# Designing an antibody against an SCP2 domain-containing protein

The target is the SCP2 domain-containing protein from an Actinomycetes bacterium, possibly one domain of it.

Target sequence: MKLLSDEWLAFVSEQAAALPRSEGASLVMQHVVSGSPSGKVQCWVELRDGELVDLAVGKRADATCTITWTYEDALAALRGADLDVAFMRGRLKLDGDYRSFMYDLRPVFASPEGQALLAAVRSVTED

Starting antibody, heavy (H:) and light (L:) variable domains, each numbered sequentially from its first residue: VH: EVQLVESGGVLVKPGGSLKLSCAASGFVFKFYALSWVRQTPEKRLEWVATINSQQKKPYYTDDVKGRFTVSRDNARNNLFLQMSHLRSEDTGIYYCSRSEGTDSLKFWGRGTTLTVSS VL: DIQMTQSPTSLSVSVGETVTITCRISENADDDLAWYQQKEGKSPQLLVYAADNLEDGVPSRFSGSGSGTQYSLKINSLQSEDFGNYYCQHDDSGLVTFGGGTKVEIK

Here is the predicted structure of the unmutated complex.
């Protein structure tokens, strides 16, 4: 599956159903991805207490956090690149409530269910 | 393949009401914002309304606010435009279109024609 | 209110000529600008997205350029199938605006 394709988004949405409840992990993330096969592509994800509420293609005006990165940097993050290092090196730009993205989501992705999600998504994502 | 098929356009008298439909297939409907765009007899394209997957906030052009309601049925892959208090300037071809992640409208239906005339 | 001014309103040209259509926007569009072609009796078709990205299957004689408040569509060596109407479009956080259109017709 290509990163950010319909098939990929559907798979992520399906896998996210297994994520544990995580109080305080609530945000609307706007992703702005440059350098994809289609150029600049946008999508957004809404989480409420760690649970996936919705995800969709395009812009969302009431996003609480905007994450800007390249297609290759997003792939690298999926494969385990350190997000703190990526942010400090300028490979990842964060606007708005970036603390919700960087810190409130840590318990979600550190959980066994979060690690299983990342592994499953990584296994189906094309380089 | 992505398909969008509009229906329901007819001749209506001024002040009348009408509901347009758009049947979608070939993509995961709930992942995309959908738009109604109309084309006037003078060939101008006018954006009418957009609705996202959660229907949190539909957006309307000022001209139709309070008269038109956009809605969607994600279970049946349908987009709707409920129109009331129709005016002659609402006459046109109504297109259903899908918003892309590139902030463009790649897929368009064939359109359905609304005529508002006495 | 976003104001978009598309020029010229019409062009009368011959096959083989090069044409440029311009779209001016009252505020910075941040490259969120698309170009569409509409042939008689057909739905609009996407040519260019994000200012300068050519949609798959669109001939390379079409190109988009510009930034900020001014954008252009260029057609090099115009062909007989290129006659029709052209529109620019901007999306400002879900609020969509189209240019007034440009009719390209046979001289």
């Amino acid at each position: 599956m290509k990163l950010l394709s319909d098939e990929w988004l559907a798979f992520v949405s399906e896998q996210a159903a297994a994520l544990p409840r995580s109080e305080g992990a609530s945000l609307v993330m706007q992703h702005v991805v440059s350098g994809s096969p289609s150029g600049k592509v946008q999508c957004w994800v809404e989480l409420r207490d760690g649970e996936l509420v919705d995800l969709a293609v395009g812009k969302r005006a009431d996003a609480t956090c905007t994450i800007t990165w390249t297609y290759e940097d997003a792939l690298a993050a999926l494969r385990g690149a350190d997000l703190d290092v990526a942010f400090m090196r300028g490979r990842l730009k964060l606007d708005g409530d970036y603390r919700s993205f960087m810190y409130d989501l840590r318990p979600v992705f550190a959980s066994p269910e979060g690690q299983a999600l990342l592994a499953a998504v990584r296994s189906v994502t094309e380089d | 393949e992505v398909q969008l098929v509009e229906s329901g356009g007819v001749l209506v008298k001024p002040g009348g009401s009408l509901k347009l439909s758009c049947a979608a297939s070939g993509f995961v409907f709930k992942f995309y914002a959908l738009s109604w765009v109309r084309q006037t007899p003078e060939k101008r394209l006018e954006w009418v309304a957009t609705i996202n997957s959660q229907q949190k906030k539909p957006y309307y052009t000022d001209d139709v606010k309070g008269r038109f309601t956009v809605s969607r049925d994600n279970a049946r892959n349908n987009l709707f435009l409920q129109m009331s208090h129709l005016r002659s300037e609402d006459t046109g071809i109504y297109y259903c279109s899908r918003s892309e992640g590139t902030d463009s409208l790649k897929f368009w239906g064939r359109g359905t024609t609304l005529t508002v005339s006495s | 209110d976003i104001q978009m001014t598309q020029s010229p309103t019409s062009l009368s040209v011959s096959v083989g000529e090069t044409v440029t259509i311009t779209c001016r926007i009252s505020e910075n569009a941040d490259d969120d600008l698309a170009w569409y072609q509409q042939k008689e009796g057909k739905s609009p078709q996407l040519l260019v997205y994000a200012a300068d990205n050519l949609e798959d299957g669109v001939p390379s004689r079409f190109s988009g350029s510009g930034s900020g408040t001014q954008y252009s569509l260029k057609i090099n060596s115009l062909q007989s199938e290129d006659f029709g109407n052209y529109y620019c479009q901007h999306d400002d956080s879900g609020l969509v605006t189209f240019g007034g259109g440009t009719k390209v017709e046979i001289k």

The structures here, and every effect on binding described, come from a structure prediction model, not from a laboratory test.

## 1. H:Ser53Tyr and L:Asp32Thr

Problem: The first candidate makes H:Ser53Tyr in CDR-H2 and L:Asp32Thr in CDR-L1. One substitution adds a large aromatic ring; the other removes a negative charge. Does the pair help?

Solution: No, the candidate falls far behind in the prediction, and the starting design remains the best design so far. There, H:Ser53 hydrogen-bonds to the target's Asp54 and L:Asp32 forms a salt bridge with the target's Lys59. The model finds no placement it trusts for the new pair, so the new contacts can't be read. Threonine carries no charge to pair with a lysine, which may be part of the loss, but the two effects can't be separated.

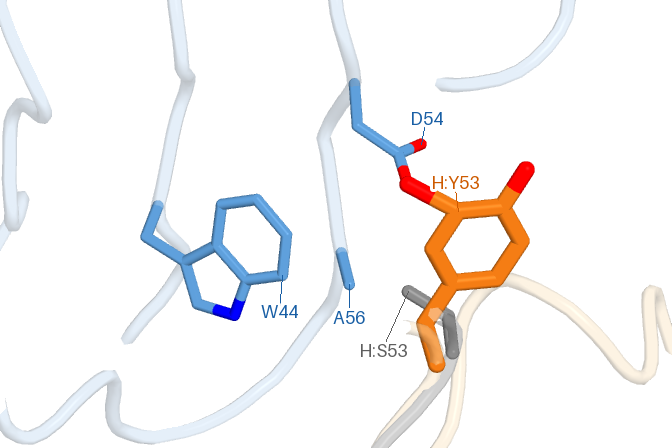
H:Ser53Tyr beside the target's Trp44, Asp54 and Ala56, with the old side chain in gray, the new one in orange and the target's residues in blue. The close-ups each come from a single predicted structure, whose polar contacts are dashed; the description keeps to bonds found in a majority of the models.

## 2. H:Gly101Phe and L:Asp91Ala

Problem: H:Gly101Phe puts a big hydrophobic ring in CDR-H3, where there was no side chain, while L:Asp91Ala trims an acid from CDR-L3. Is the extra bulk worth having?

Solution: Predicted affinity is lower, so this candidate is set aside. H:Phe101 keeps the backbone-to-backbone hydrogen bond with the target's Gln42 and adds contact with Leu4, Leu9, Val41 and Val57. L:Ala91 gains a backbone hydrogen bond to the target's Lys59. Elsewhere, though, H:Gln54 loses its hydrogen bond to Asp54, and H:Asp103 loses the one to Gln42. Those losses may outweigh the added hydrophobic contact.

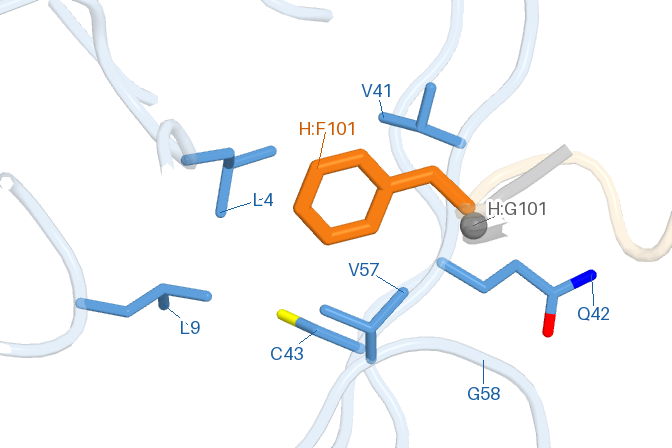
H:Gly101Phe among the target's Leu4, Leu9, Val41, Gln42 and Val57.

## 3. H:Phe31Tyr

Problem: In CDR-H1, H:Phe31Tyr keeps the aromatic ring and adds one hydroxyl. Can so small a substitution matter?

Solution: It can: the candidate comes out behind in the prediction, and the best design so far is unchanged. Its contacts are the same before and after, with the ring against the target's Leu9, Ala10 and Leu55 and a backbone-to-backbone hydrogen bond to Val57. The contact list therefore doesn't show the cause. A likely reason is that a polar hydroxyl sits poorly among hydrophobic neighbors. As the only substitution, it owns this result.

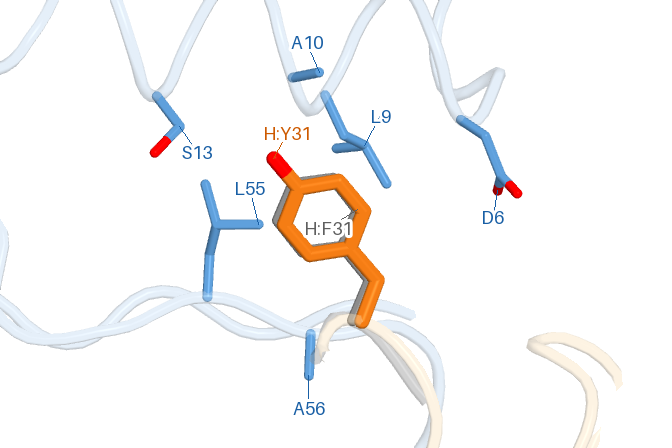
H:Phe31Tyr near the target's Leu9, Ala10 and Leu55.

## 4. H:Val28Ile and L:Asn53Tyr

Problem: H:Val28Ile lengthens a hydrophobic side chain in CDR-H1, and L:Asn53Tyr places an aromatic ring in CDR-L2. Do two larger side chains at the edges of the interface pay off?

Solution: They do, with a predicted gain that makes this the new best design so far. H:Val28 only grazes the target's Asp6, while H:Ile28 rests firmly against it. L:Asn53 has a similarly light touch on Gly39, and L:Tyr53 covers that residue properly. Greater size probably explains the fuller contact on both sides, though the gain can't be divided between them.

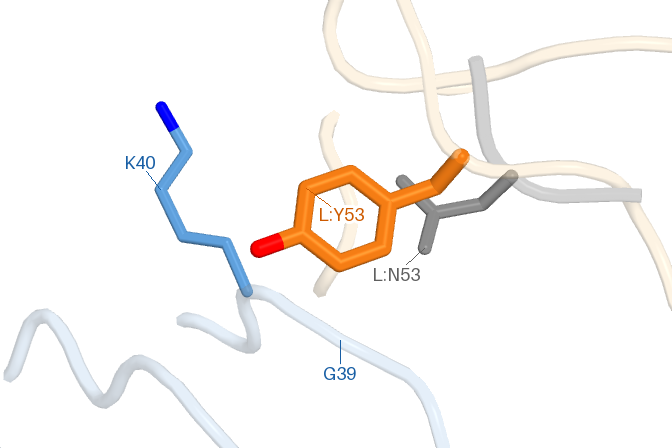
L:Asn53Tyr facing the target's Gly39 and Lys40.

## 5. H:Phe31Tyr and H:Gly101Leu

Problem: H:Phe31Tyr returns, now on the improved design and joined by H:Gly101Leu, a branched hydrophobic side chain in CDR-H3. Does the new setting change the answer?

Solution: Predicted affinity drops sharply, and the best design so far is kept. Before the change, H:Phe31 sits against the target's Leu9, Ala10 and Leu55, and the backbone of H:Gly101 bonds to that of Gln42. Afterwards the model has no reliable placement to compare. H:Phe31Tyr already costs predicted affinity alone, so it may contribute here, but the share due to H:Gly101Leu is unknown.

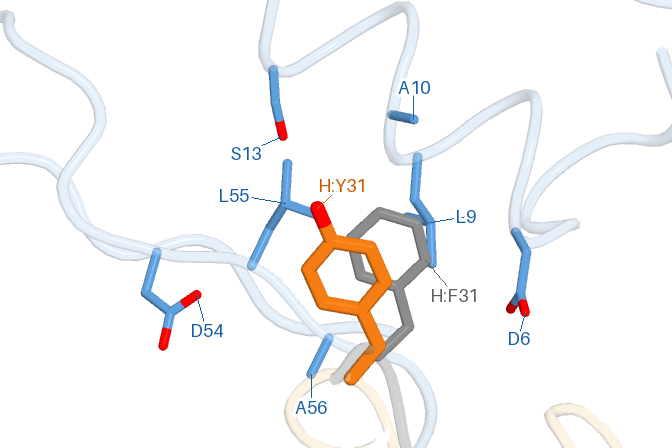
H:Phe31Tyr near the target's Leu9, Ala10, Leu55 and Ala56.

## 6. H:Tyr32Lys, H:Gln55Ala and L:Ser93Tyr

Problem: H:Tyr32Lys swaps a ring for a positive charge in CDR-H1, H:Gln55Ala shortens a CDR-H2 side chain, and L:Ser93Tyr enlarges one in CDR-L3. Is a charge the better partner for this acidic patch?

Solution: The prediction says no, by a wide margin, and the candidate is dropped. H:Tyr32 hydrogen-bonds to the target's Asp6 and lies against both Asp6 and Val57. H:Lys32 does form a salt bridge with Asp6, but contact with Val57 disappears. H:Ala55 loses the light contacts of the glutamine, while L:Tyr93 gains broad contact with Lys59, Arg60 and Ala61. Losing the ring beside Val57 may hurt more than the charge helps, though three substitutions share the result.

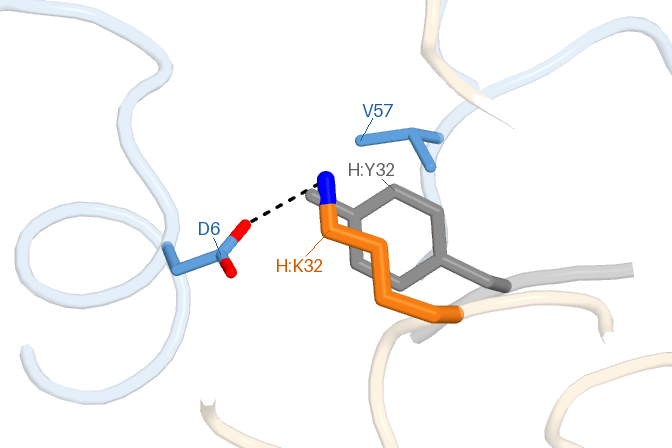
H:Tyr32Lys next to the target's Asp6 and Val57.

## 7. H:Tyr32Trp and L:Asp91Tyr

Problem: H:Tyr32Trp keeps an aromatic side chain in CDR-H1 but makes it larger, and L:Asp91Tyr replaces an acid in CDR-L3 with a ring. Will a bigger ring do?

Solution: This candidate is far behind in the prediction, leaving the best design so far in place. The old H:Tyr32 both bonds to and rests on the target's Asp6, and also meets Val57. The old L:Asp91 holds Lys59 through a salt bridge and a backbone hydrogen bond. The new pose is too uncertain to interpret. L:Tyr91 has no negative charge to offer Lys59, a plausible part of the loss.

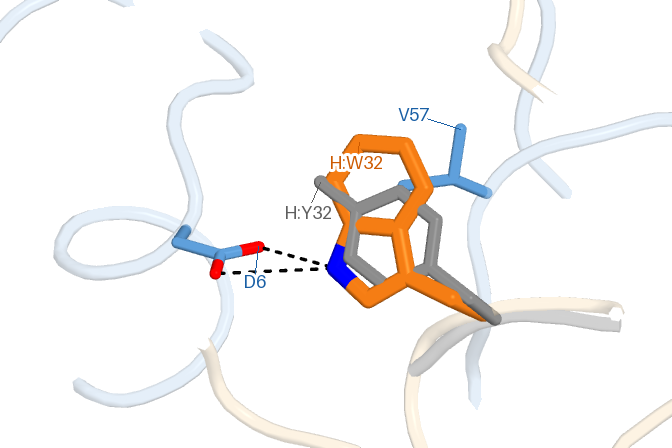
H:Tyr32Trp next to the target's Asp6 and Val57.

## 8. H:Gln54Tyr and H:Asp103Ser

Problem: H:Gln54Tyr brings a ring into CDR-H2, while H:Asp103Ser gives up a charge in CDR-H3. Can the design afford that trade?

Solution: Yes, predicted affinity increases, and this becomes the best design so far. H:Gln54 bonds to the target's Asp54; H:Tyr54 instead spreads over Trp44 and Arg60. The price is visible: H:Asp103 gives up a hydrogen bond to Gln42 and a salt bridge with Lys59, and two light-chain contacts with Lys40 and Lys59 also go. The aromatic contact with Trp44 is a likely source of the gain, but the pair was tested only together.

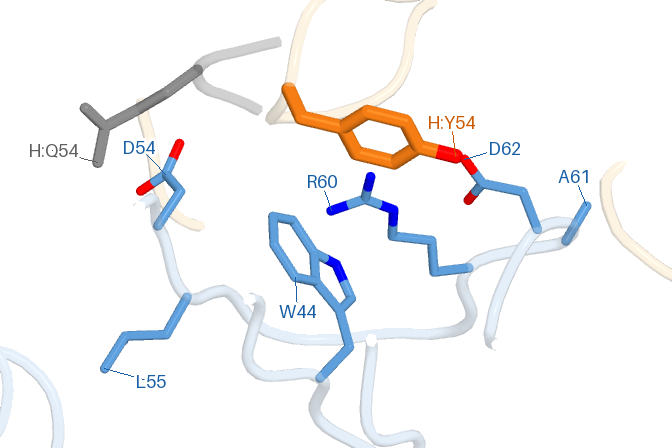
H:Gln54Tyr over the target's Trp44, Asp54 and Arg60.

## 9. H:Tyr54Asp, H:Gly101Phe and L:Tyr49Ser

Problem: H:Tyr54Asp exchanges the new CDR-H2 ring for an acid, H:Gly101Phe returns in CDR-H3, and L:Tyr49Ser shortens a framework side chain. Can charge replace aromatic contact?

Solution: Predicted affinity decreases, and the candidate is not carried forward. H:Asp54 gains a salt bridge with the target's Arg60 but loses Trp44 and sits near the like-charged Glu46. H:Phe101 again reaches Leu4, Leu9, Val41 and Val57 while keeping its backbone bond to Gln42. L:Ser49 loses the hydrogen bond that L:Tyr49 makes to the backbone of Ser38. Repulsion from Glu46 may contribute, but no single substitution can be blamed.

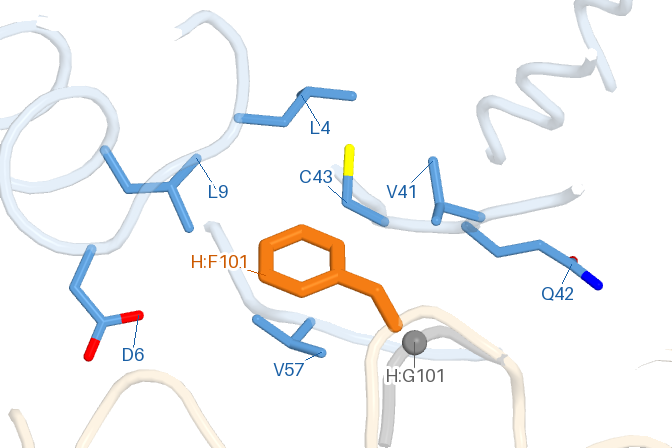
H:Gly101Phe among the target's Leu4, Leu9, Val41, Gln42 and Val57.

## 10. H:Ile28Val, H:Lys30Thr and H:Ser53Ala

Problem: Three heavy-chain side chains shrink: H:Ile28Val and H:Lys30Thr in CDR-H1, and H:Ser53Ala in CDR-H2. Is any of that size needed?

Solution: Apparently so, since the candidate trails in the prediction and the best design so far holds its place. H:Val28 slips back to a light touch on the target's Asp6, consistent with its smaller size. H:Thr30 and H:Ala53 make only faint contacts, much like the residues they replace. New polar contacts with Gln42 and Lys40 appear elsewhere without rescuing the result.

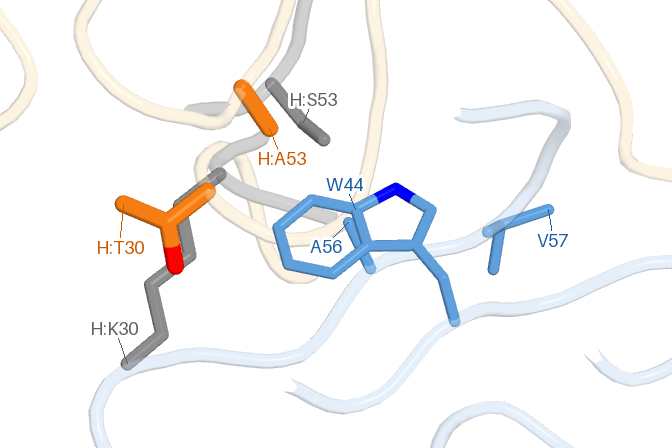
H:Ser53Ala and H:Lys30Thr near the target's Trp44, Ala56 and Val57.

## 11. H:Ile28Pro and H:Tyr32Gly

Problem: H:Ile28Pro and H:Tyr32Gly both alter CDR-H1, the second removing a side chain altogether. How much does the loop depend on them?

Solution: There is a predicted loss, and the candidate is rejected. H:Pro28 no longer holds the target's Asp6, and H:Gly32 merely brushes it. The whole antibody also shifts: H:Phe31 leaves Leu9 and Leu55 and loses its backbone bond to Val57, while H:Tyr54 moves onto Asp6 and Leu9. With its ring gone, position 32 probably anchors the loop less well, though the proline may contribute too.

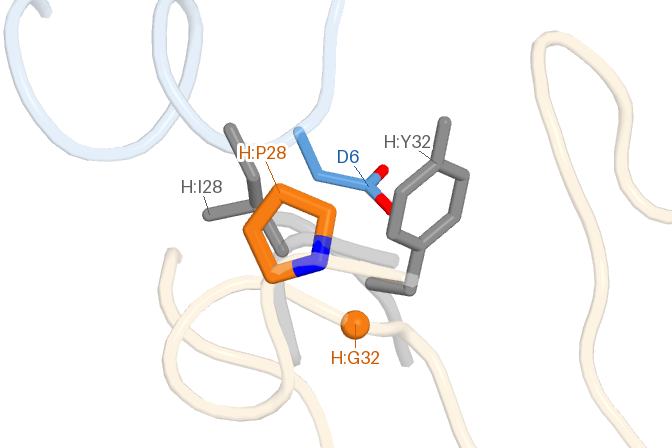
H:Tyr32Gly and H:Ile28Pro near the target's Asp6, with the old binder laid onto the new pose.

## 12. H:Ser99Leu

Problem: H:Ser99Leu places a hydrophobic side chain in CDR-H3, at a position that doesn't reach the target. Can it matter?

Solution: It comes out ahead in the prediction and becomes the best design so far. Neither H:Ser99 nor H:Leu99 has a steady contact with the target. Light-chain contacts return instead: L:Asp30 and L:Asp32 to Lys40, and L:Asp91 to Lys59. The gain belongs to this lone substitution, but the contacts don't show how it works; an indirect effect within the antibody is possible.

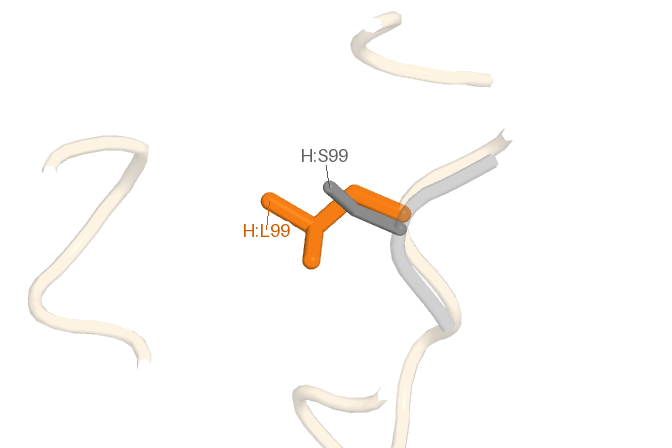
H:Ser99Leu, with no target residue close enough to be drawn.

## 13. H:Gly101His, H:Thr102Met and H:Ser103Gly

Problem: Three neighbors in CDR-H3 change together: H:Gly101His, H:Thr102Met and H:Ser103Gly. Can this stretch use side chains after all?

Solution: It can, as predicted affinity is higher and the trio enters the best design so far. H:His101 contacts the target's Val41 and Val57, and hydrogen-bonds to Gln42 through its own backbone and also from its side chain to Gln42's backbone. H:Met102 turns a light touch into real contact with Lys40, Val41 and Gln42. H:Gly103 gives up only a faint contact, though some light-chain contacts with Lys40 and Ser38 are lost. Histidine's mix of ring and polarity may suit this site, but the three are not separated.

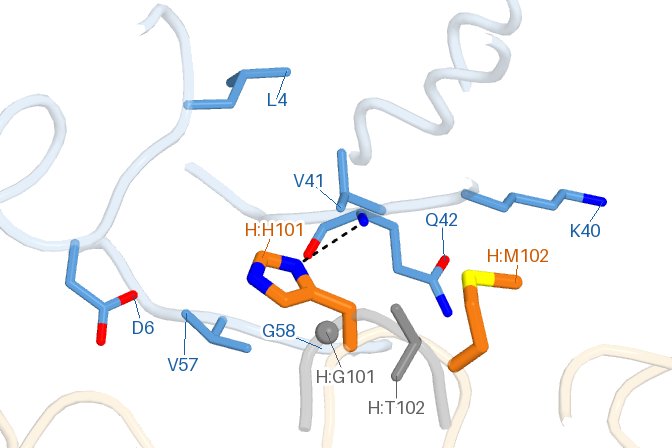
H:Gly101His and H:Thr102Met along the target's Lys40, Val41, Gln42 and Val57.

## 14. H:Phe31Trp and H:His101Val

Problem: H:Phe31Trp enlarges the CDR-H1 ring, and H:His101Val makes the new CDR-H3 residue purely hydrophobic. Is there room for the one and tolerance for the other?

Solution: A large predicted loss follows, and the best design so far stays. H:Phe31 now touches the target's Asp6, Leu9, Ala10, Leu55 and Ala56, while H:His101 holds Gln42. Neither new residue has a trustworthy placement. Valine's side chain cannot hydrogen-bond, so that link to Gln42 must go, and tryptophan may simply be too large.

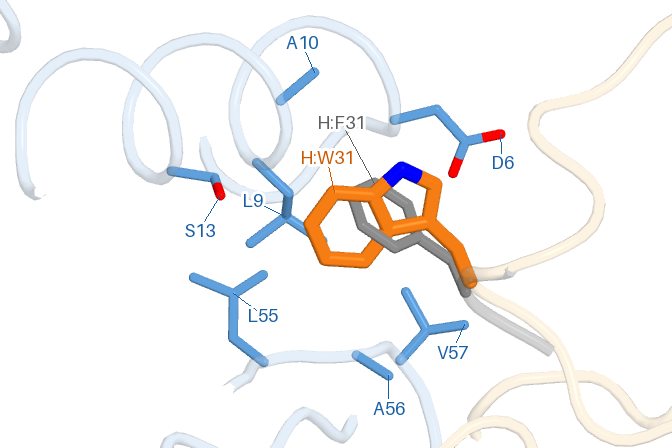
H:Phe31Trp near the target's Leu9, Ala10, Leu55 and Ala56.

## 15. H:Phe31Tyr and H:Tyr32Ile

Problem: H:Phe31Tyr appears once more, beside H:Tyr32Ile, which trades a ring for an aliphatic side chain in CDR-H1. Does the stronger CDR-H3 make up for it?

Solution: It does not; the candidate is behind in the prediction and goes no further. H:Tyr31 keeps the target's Ala10, Leu55 and Ala56 but loses Asp6 and Leu9. H:Ile32 keeps Val57 and loses all contact with Asp6, as expected of a side chain that cannot hydrogen-bond.

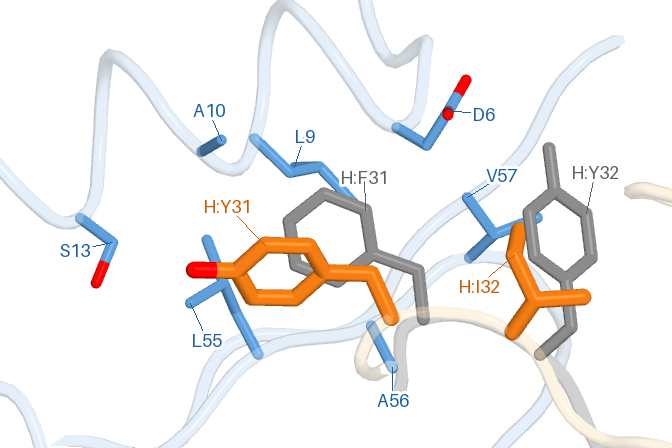
H:Phe31Tyr and H:Tyr32Ile near the target's Asp6, Leu9, Leu55 and Val57.

## 16. H:Tyr32Phe, H:Ser53Asn and L:Ala50Gly

Problem: H:Tyr32Phe removes only a hydroxyl in CDR-H1, H:Ser53Asn enlarges a CDR-H2 side chain, and L:Ala50Gly trims CDR-L2. Are such modest substitutions harmless?

Solution: Far from it: predicted affinity is much lower, and the best design so far is retained. H:Phe32 still lies against the target's Asp6 and Val57 but loses the hydrogen bond to Asp6. H:Asn53 touches its surroundings as lightly as serine did, and L:Gly50 loses a faint contact with Lys40. H:Met102 also lets go of Val41 and Gln42. The missing hydroxyl is a reasonable suspect, not a proven one.

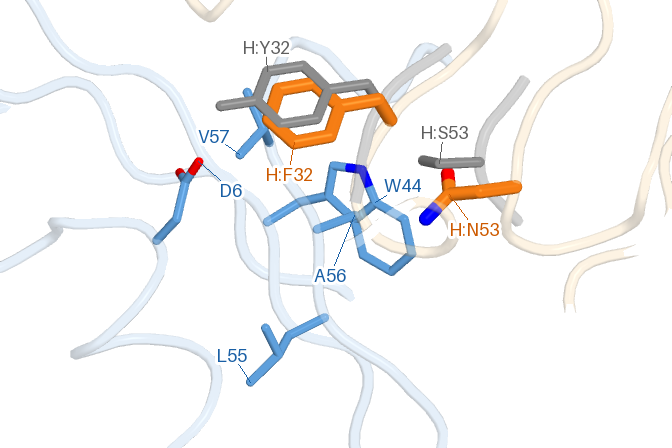
H:Tyr32Phe and H:Ser53Asn near the target's Asp6, Trp44, Ala56 and Val57.

## What this target wants from a binder

The overall best is the design from candidate 13, far ahead of the start in predicted affinity. It carries H:Val28Ile, H:Gln54Tyr, H:Ser99Leu, H:Gly101His, H:Thr102Met, H:Asp103Gly and L:Asn53Tyr.

Final sequence: VH: EVQLVESGGVLVKPGGSLKLSCAASGFIFKFYALSWVRQTPEKRLEWVATINSYQKKPYYTDDVKGRFTVSRDNARNNLFLQMSHLRSEDTGIYYCSRLEHMGSLKFWGRGTTLTVSS VL: DIQMTQSPTSLSVSVGETVTITCRISENADDDLAWYQQKEGKSPQLLVYAADYLEDGVPSRFSGSGSGTQYSLKINSLQSEDFGNYYCQHDDSGLVTFGGGTKVEIK

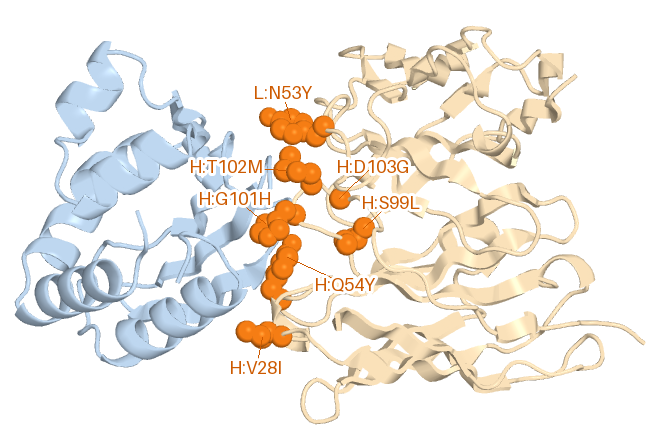
The whole final complex, with the target in pale blue, the binder in pale orange and the side chains that differ from the start as orange spheres.

The predictions favor a CDR-H1 built around two aromatic residues. H:Phe31 fills a mostly hydrophobic patch of the target's Leu9, Ala10, Leu55 and Ala56; tyrosine costs predicted affinity there even alone, and tryptophan fares badly in company. H:Tyr32 pairs a ring against Val57 with a hydrogen bond to Asp6. Lysine, tryptophan, glycine, isoleucine and phenylalanine all appear in losing candidates, though never alone. Beside them, isoleucine at H:28 looks better than valine or proline.

In CDR-H2, a tyrosine at H:54 suits Trp44 and Arg60, whereas an acid there sits close to Glu46. Small H:Ser53 is best left alone: tyrosine, alanine and asparagine all sit in losing combinations.

In CDR-H3, the favored H:101 residue is histidine, which can both touch Val41 and Val57 and hydrogen-bond to Gln42. Phenylalanine, leucine and valine there all belong to losing candidates, so hydrophobic bulk alone is a poor bet. Methionine at H:102 adds contact, and H:103 seems able to do without its acid. Leucine at H:99 helps without touching the target.

On the light chain, acids suit the lysines: L:Asp30 and L:Asp32 both pair with Lys59 in the final model, and replacing L:Asp32 or L:Asp91 coincides with losses. L:Tyr53 covers Gly39 and Lys40, and L:Tyr49 holds the backbone of Ser38. Above all, the predictions warn against counting contacts: several losing candidates gain them, and one clear improvement adds none of its own.